Client: The target is a helix-turn-helix domain protein from Acididesulfobacillus acetoxydans: MDSVGQLLAQLREEKGLSQAELAKLVGTTANHICDLERGKPGSIALLAKLAVVLDVPLEEVWLRGNRPEP

My starting binder is a nanobody: QVKLEESGGGLVQAGGSLRLSCAASERSLSSYNVAWFRQAPGAEREFVAVILSIEDFAYYADSVKGRFTISRDNAKVTVYLQMNNLKREDTAVYFCAVTSGSGRLTRPEYYDYWGQGTQVTVSS

Predicted structure:
């Protein structure tokens, strides 16, 4: 299955949000959102805010983001 | 166990304002995500707003964005919902709910503790 970053990008696009718009909603930069979507790890705080905005279960973001896998 | 009590509801004219309070009598709220939901007669509970324990990050339903503001006062162990420019469609029983846990925080089934509700009625 796809990474947390790929899930976040899919959900963002389904909501019609640009990376910049999502970044504004959660208080970060568009570059940071881009990095997350490409697979860079995110802080628990940032991922929790993204999960709320994108209506994804927190455990989906937490488990995928913290599992020792590719 | 968390006991919650909502207050501040009432009858208000369209365009008016109310501030709802959700007070916890037995616990700190600083570690909880706290949300407001509302329920009109014959409808399911609808998400209104949530304030996260992390950074007091606030998120709102589209129908209330720009009109409602959720805030937290940890010293008073209270969460507020400031409701401005009220409309007839805002008429409902408003509930506060808390969770320290996981799940979809805009969904009522993921909240552990609930208040009794306070009625808000918006008239013309």

Where do they meet?

Consultant: At a largely hydrophobic patch of the target: Leu25, Val26, Ile44, Ala45, Ala48, Lys49, Val52, Val53 and Leu58 in helices, and Asp55, Val56 and Pro57 in a loop. Numbering runs sequentially along each chain, without an antibody scheme. Every structure and binding verdict here is computed, not measured. Each step modifies the template, meaning the best design so far.

Client: The first step combines Y59R in CDR2 with G103F in CDR3. What happens?

Consultant: Binder Tyr59 rests on target Val52 and Val53, and the Gly103 backbone hydrogen-bonds to target Glu59. Predicted affinity decreases sharply, and no reliable pose emerges. Charge beside the valines or bulk in the loop could be responsible.

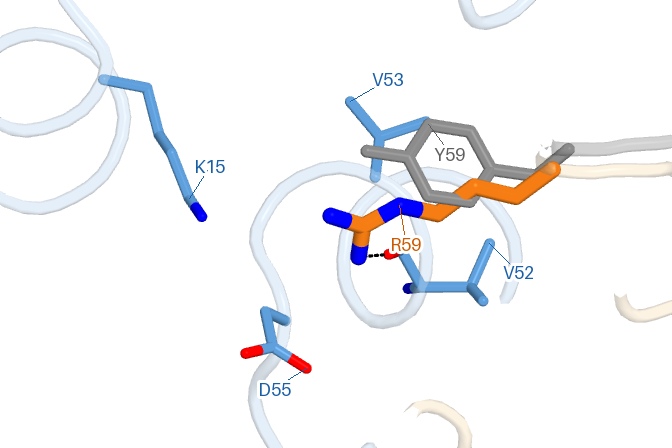
Y59R near target Val52 and Val53, with the old side chain gray, the new one orange and target residues blue. Only one of the repeated predictions is pictured each time, with dashes for its possible hydrogen bonds; only those that persist from model to model count as bonds in the text.

Client: What about L52R with L105R?

Consultant: Binder Leu52 lies against target Ala48, Lys49 and Val52, and Leu105 also meets that valine. The variant is expected to be a much weaker binder, with no dependable placement. Two charges probably suit this greasy surface badly.

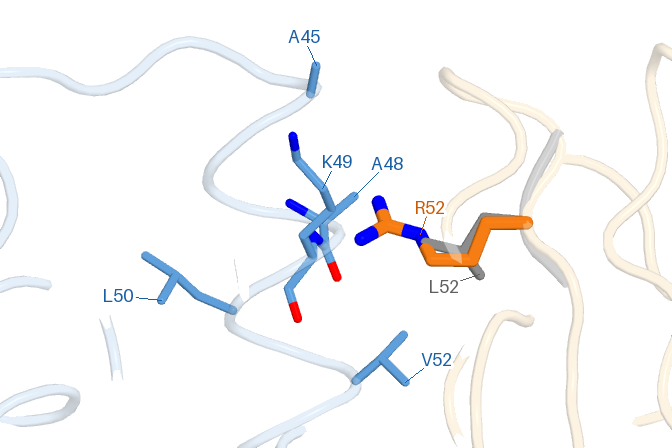
L52R with target Ala48, Lys49 and Val52.

Client: And L52Y with R107T?

Consultant: This replaces the same leucine, plus Arg107, which forms a salt bridge with target Asp55. The pair is predicted to be very damaging, leaving the pose uncertain. Crowding by tyrosine and loss of the charge pair are both plausible causes.

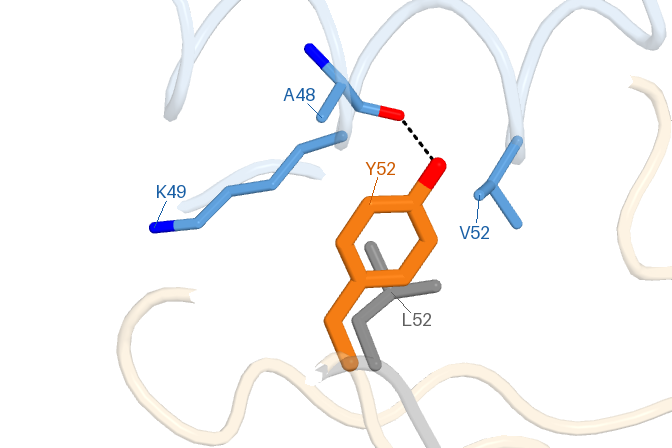
L52Y with target Ala48, Lys49 and Val52.

Client: How does L52I fare with S102D?

Consultant: Leu52 has the same three partners, while Ser102 in CDR3 only grazes target Leu58 and Glu59. Predicted affinity increases, making this the template. Ile52 keeps target Ala48 and Val52, and Asp102 packs against target Leu58 with a hydrogen bond between their backbones. Binder Arg104 gains a salt bridge to target Asp55, though Leu105 loosens. A better-seated CDR3 may explain the gain, but neither replacement is isolated.

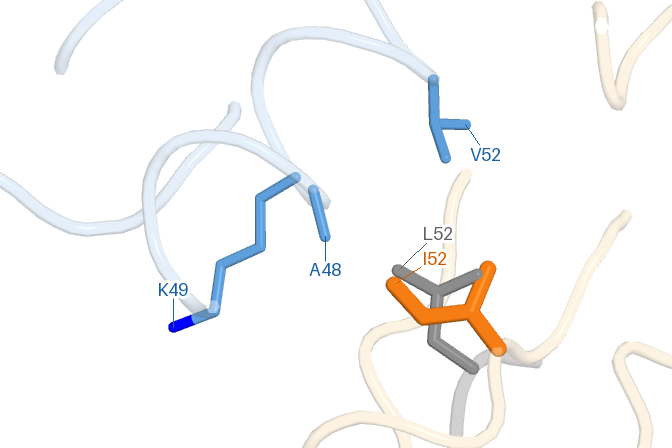
L52I with target Ala48, Lys49 and Val52.

Client: What does L105Y do?

Consultant: Binder Leu105 now just brushes target Val52. The replacement is predicted to be tolerated, with no real change, so the template stays. Tyrosine packs on that valine and nearby contacts form, but Arg104's salt bridge and the backbone-to-backbone bond at binder position 102 disappear. Gains and losses may cancel.

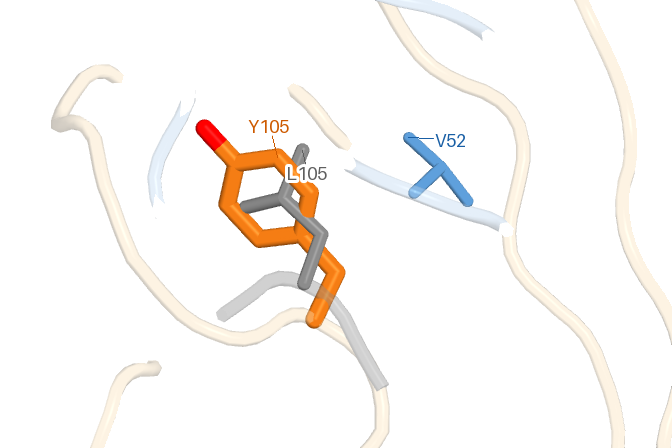
L105Y beside target Val52.

Client: Next, V34A with T106I?

Consultant: Val34 in CDR1 has no lasting target contact, and Thr106 in CDR3 hydrogen-bonds to target Asp55. The result is a better predicted binder and becomes the template. Ala34 stays off the interface, while Ile106 packs against the aspartate. Packing may be worth more than that hydrogen bond, though an indirect effect of Ala34 is possible.

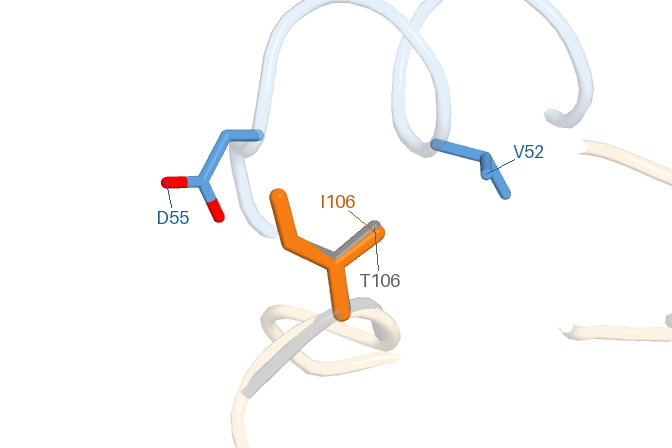
T106I with target Val52 and Asp55.

Client: And Y59F with R104G?

Consultant: Binder Tyr59 covers target Val52 and Val53. Arg104 lies along target Asp55, Val56 and Pro57, making both a salt bridge and a hydrogen bond to the aspartate's backbone. Predicted affinity decreases steeply. Phe59 retains both valines, whereas Gly104 hardly reaches the target, so the missing arginine is the likelier cause.

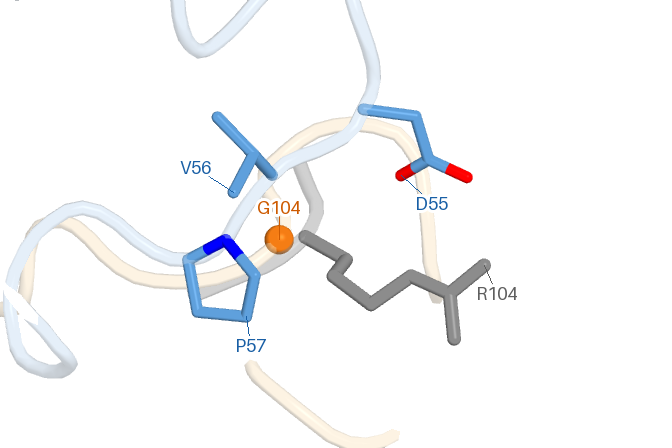
R104G with target Asp55, Val56 and Pro57.

Client: What about R104L alone?

Consultant: It replaces that same arginine on the target's loop, and gives a far poorer predicted binder. Leucine still packs against all three residues but makes neither polar bond. Packing alone apparently cannot substitute for arginine's charged tip.

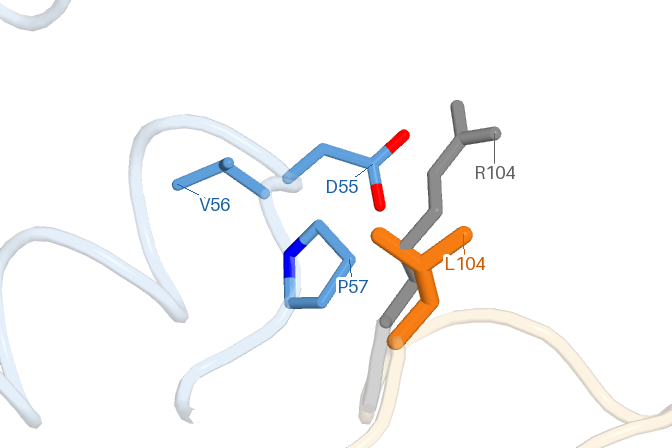
R104L with target Asp55, Val56 and Pro57.

Client: How about D102W?

Consultant: Binder Asp102 touches target Leu58 and bonds to its backbone. The replacement is predicted to be advantageous and enters the template. Tryptophan preserves both interactions and also reaches target Ala48, probably burying more hydrophobic surface. The backbone bond evidently needs no acidic side chain.

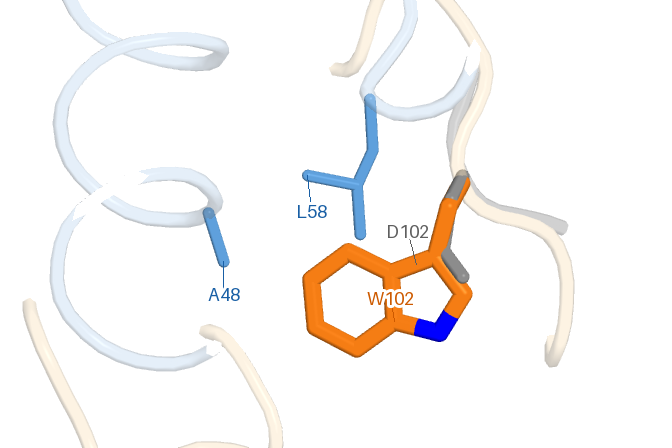
D102W with target Ala48 and Leu58.

Client: What follows from V50M with I106T?

Consultant: Val50 in CDR2 skims target Val52, and Ile106 rests on target Asp55. This variant is expected to be a much weaker binder. Met50 packs on the valine, but binder Ile52 loses it, Thr106 makes only faint contact, and Arg104's salt bridge goes. Methionine may displace its neighbor, or threonine may support CDR3 less well.

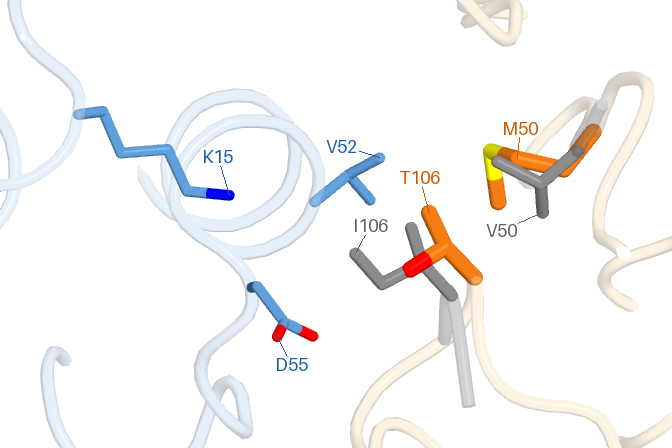
I106T and V50M near target Val52 and Asp55.

Client: And L105Y on the present template?

Consultant: Leu105 still only brushes target Val52. This time predicted affinity decreases greatly. Tyrosine adds no packing, and binder Trp102 shifts toward target Glu59 and Trp62, losing target Ala48 and the backbone bond to Leu58. Binder Gly103 regains its bond to Glu59, apparently without compensating. A replacement tolerated in one background can seemingly unsettle another.

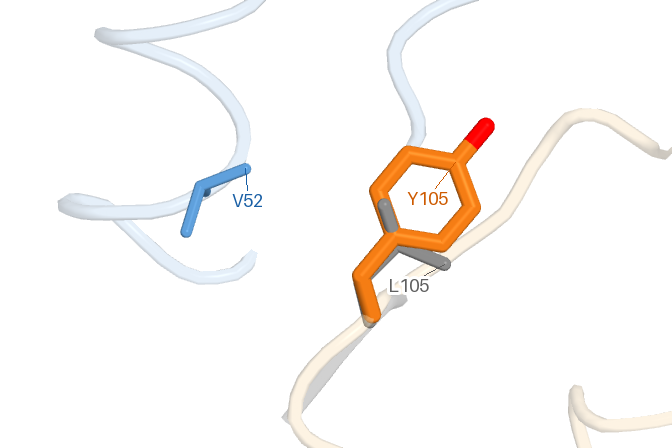
L105Y beside target Val52.

Client: What does I106F bring?

Consultant: Binder Ile106 sits against target Asp55. With phenylalanine, the design is a poorer predicted binder. The ring touches both Asp55 and Val52 of the target, and binder Tyr59 reaches target Leu25, so the contacts don't explain the decline.

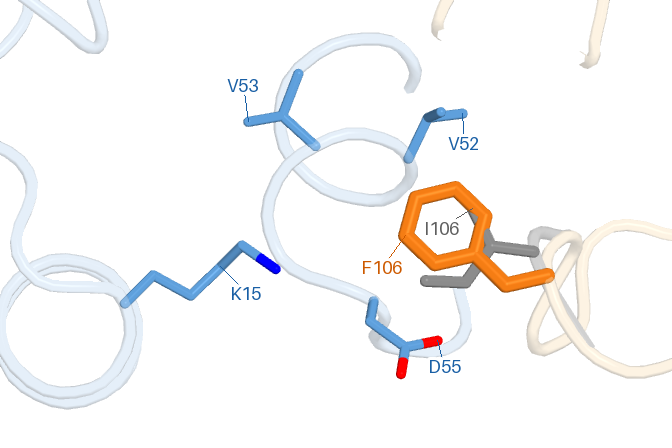
I106F with target Val52 and Asp55.

Client: What about F57K?

Consultant: Phe57 in CDR2 spans target Leu25, Val26, Lys49, Val52 and Val53. Lysine is predicted to be severely damaging, and no trustworthy pose results. It probably fails to replace the ring's packing while bringing positive charge near target Lys49.

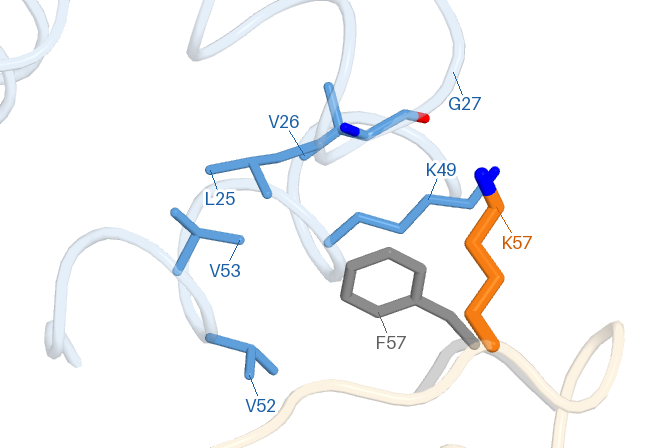
F57K with target Leu25, Val26, Lys49, Val52 and Val53.

Client: And F57V?

Consultant: The same ring gives way to a small hydrophobic side chain. Predicted affinity decreases drastically, again without a settled pose. Hydrophobicity alone seems insufficient, as valine is probably too short to span the patch.

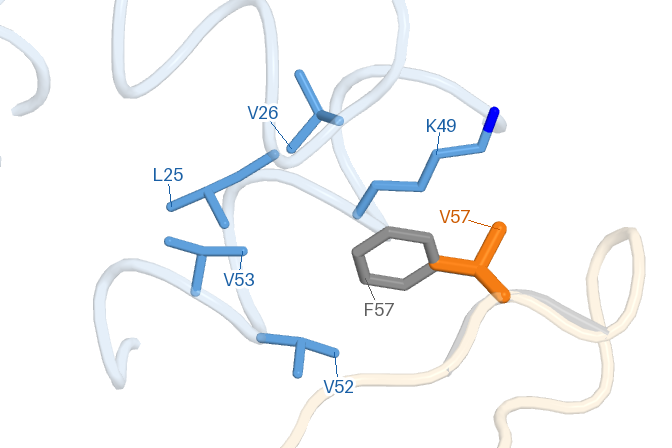
F57V with target Leu25, Val26, Lys49, Val52 and Val53.

Client: How does Y59D fare?

Consultant: Binder Tyr59 lies over target Val52 and Val53. The variant is expected to be a weaker binder. Aspartate scarcely reaches either valine, and its charge is likely a poor match for them.

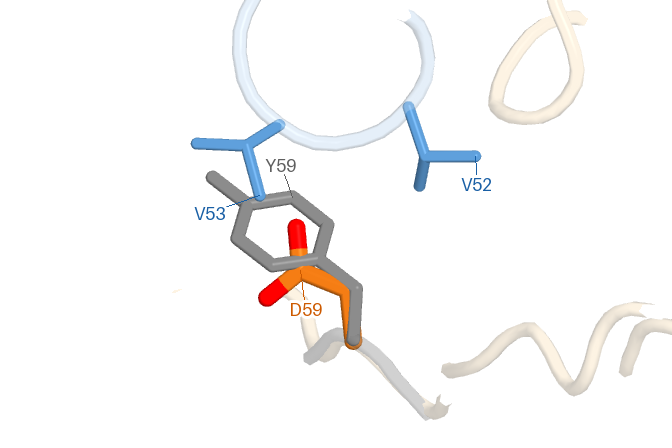
Y59D with target Val52 and Val53.

Client: What about L105S?

Consultant: Leu105 has only its glancing contact with target Val52. Serine makes a far poorer predicted binder. Its contact is similarly faint, so the interface offers no explanation; leucine may help shape CDR3.

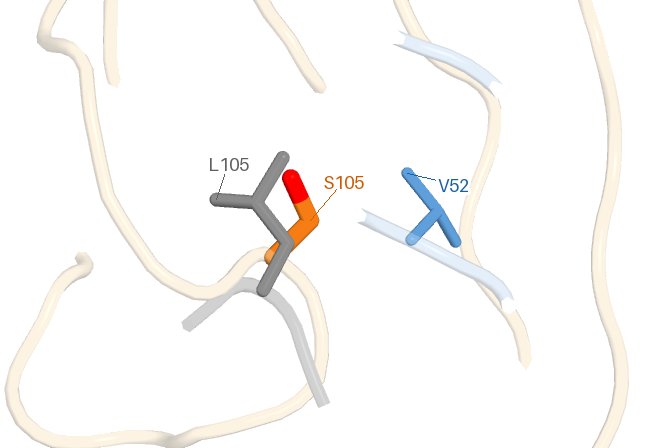
L105S beside target Val52.

Client: And F57H with I106F?

Consultant: Binder Phe57 covers the patch around target Val26 and Val53, and Ile106 meets target Asp55. The pair is predicted to be strongly damaging. His57 keeps only target Lys49, Phe106 adds target Val52, and binder Ile52 loses target Ala48, despite new contacts elsewhere. Since I106F alone costs less, the smaller, more polar histidine probably adds to the loss.

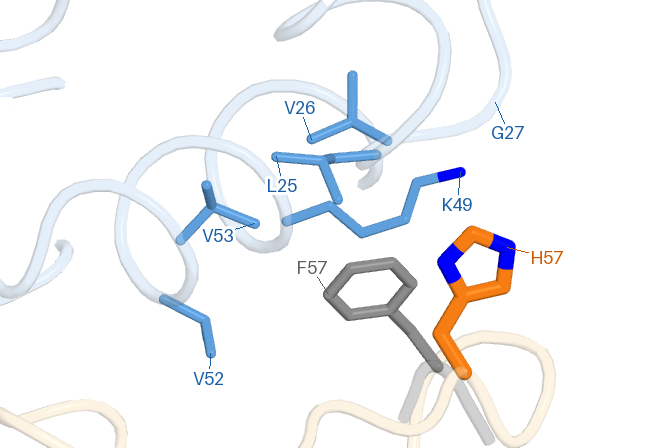
F57H with target Leu25, Val26, Lys49, Val52 and Val53.

Client: What does W102G do?

Consultant: Binder Trp102 packs on target Ala48 and Leu58 and bonds to the latter's backbone. Predicted affinity decreases heavily. Glycine holds no stable contact, although binder Leu105 settles onto target Val52. Even the backbone bond vanishes, suggesting that a side chain helps hold the loop in place.

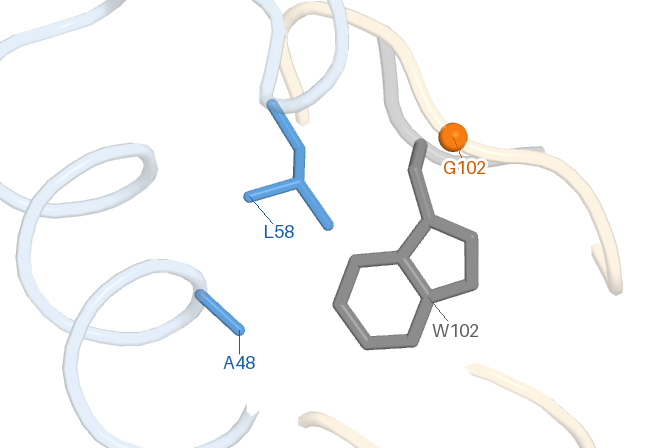
W102G with target Ala48 and Leu58.

Client: Which design comes out best?

Consultant: The one carrying V34A, L52I, S102W and T106I, with Trp102 reached by way of aspartate. It is a far better predicted binder than the start, with a confidently modelled interface: QVKLEESGGGLVQAGGSLRLSCAASERSLSSYNAAWFRQAPGAEREFVAVIISIEDFAYYADSVKGRFTISRDNAKVTVYLQMNNLKREDTAVYFCAVTSGWGRLIRPEYYDYWGQGTQVTVSS

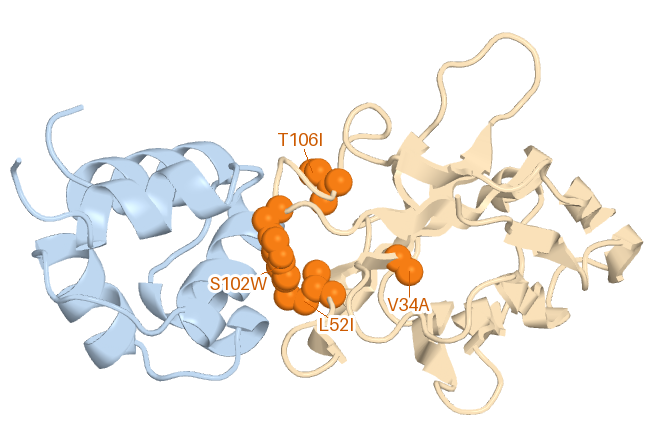
The final complex, with the target pale blue, the binder pale orange and side chains differing from the start as orange spheres.

Client: So what does this target want from a binder?

Consultant: The predictions favor hydrophobic coverage of its helices, edged with charge pairs. In CDR2, that means Phe57 across the target's Leu25, Val26, Val52 and Val53, Tyr59 over the last two, and a compact aliphatic residue such as Ile52 against target Ala48 and Val52. Binder Ile54 touches target Ala45 and Glu55 pairs with target Lys49, though neither is varied here.

In CDR3, they favor bulky Trp102 on target Ala48 and Leu58, with its backbone bond intact, and Arg104 paired with target Asp55. Ile106 and Arg107 also meet that aspartate, with less direct evidence of their worth.

They disfavor charged or smaller side chains on the hydrophobic patch, removing Arg104's charge, enlarging Ile106 to phenylalanine, and replacing Leu105, however slight its contact looks.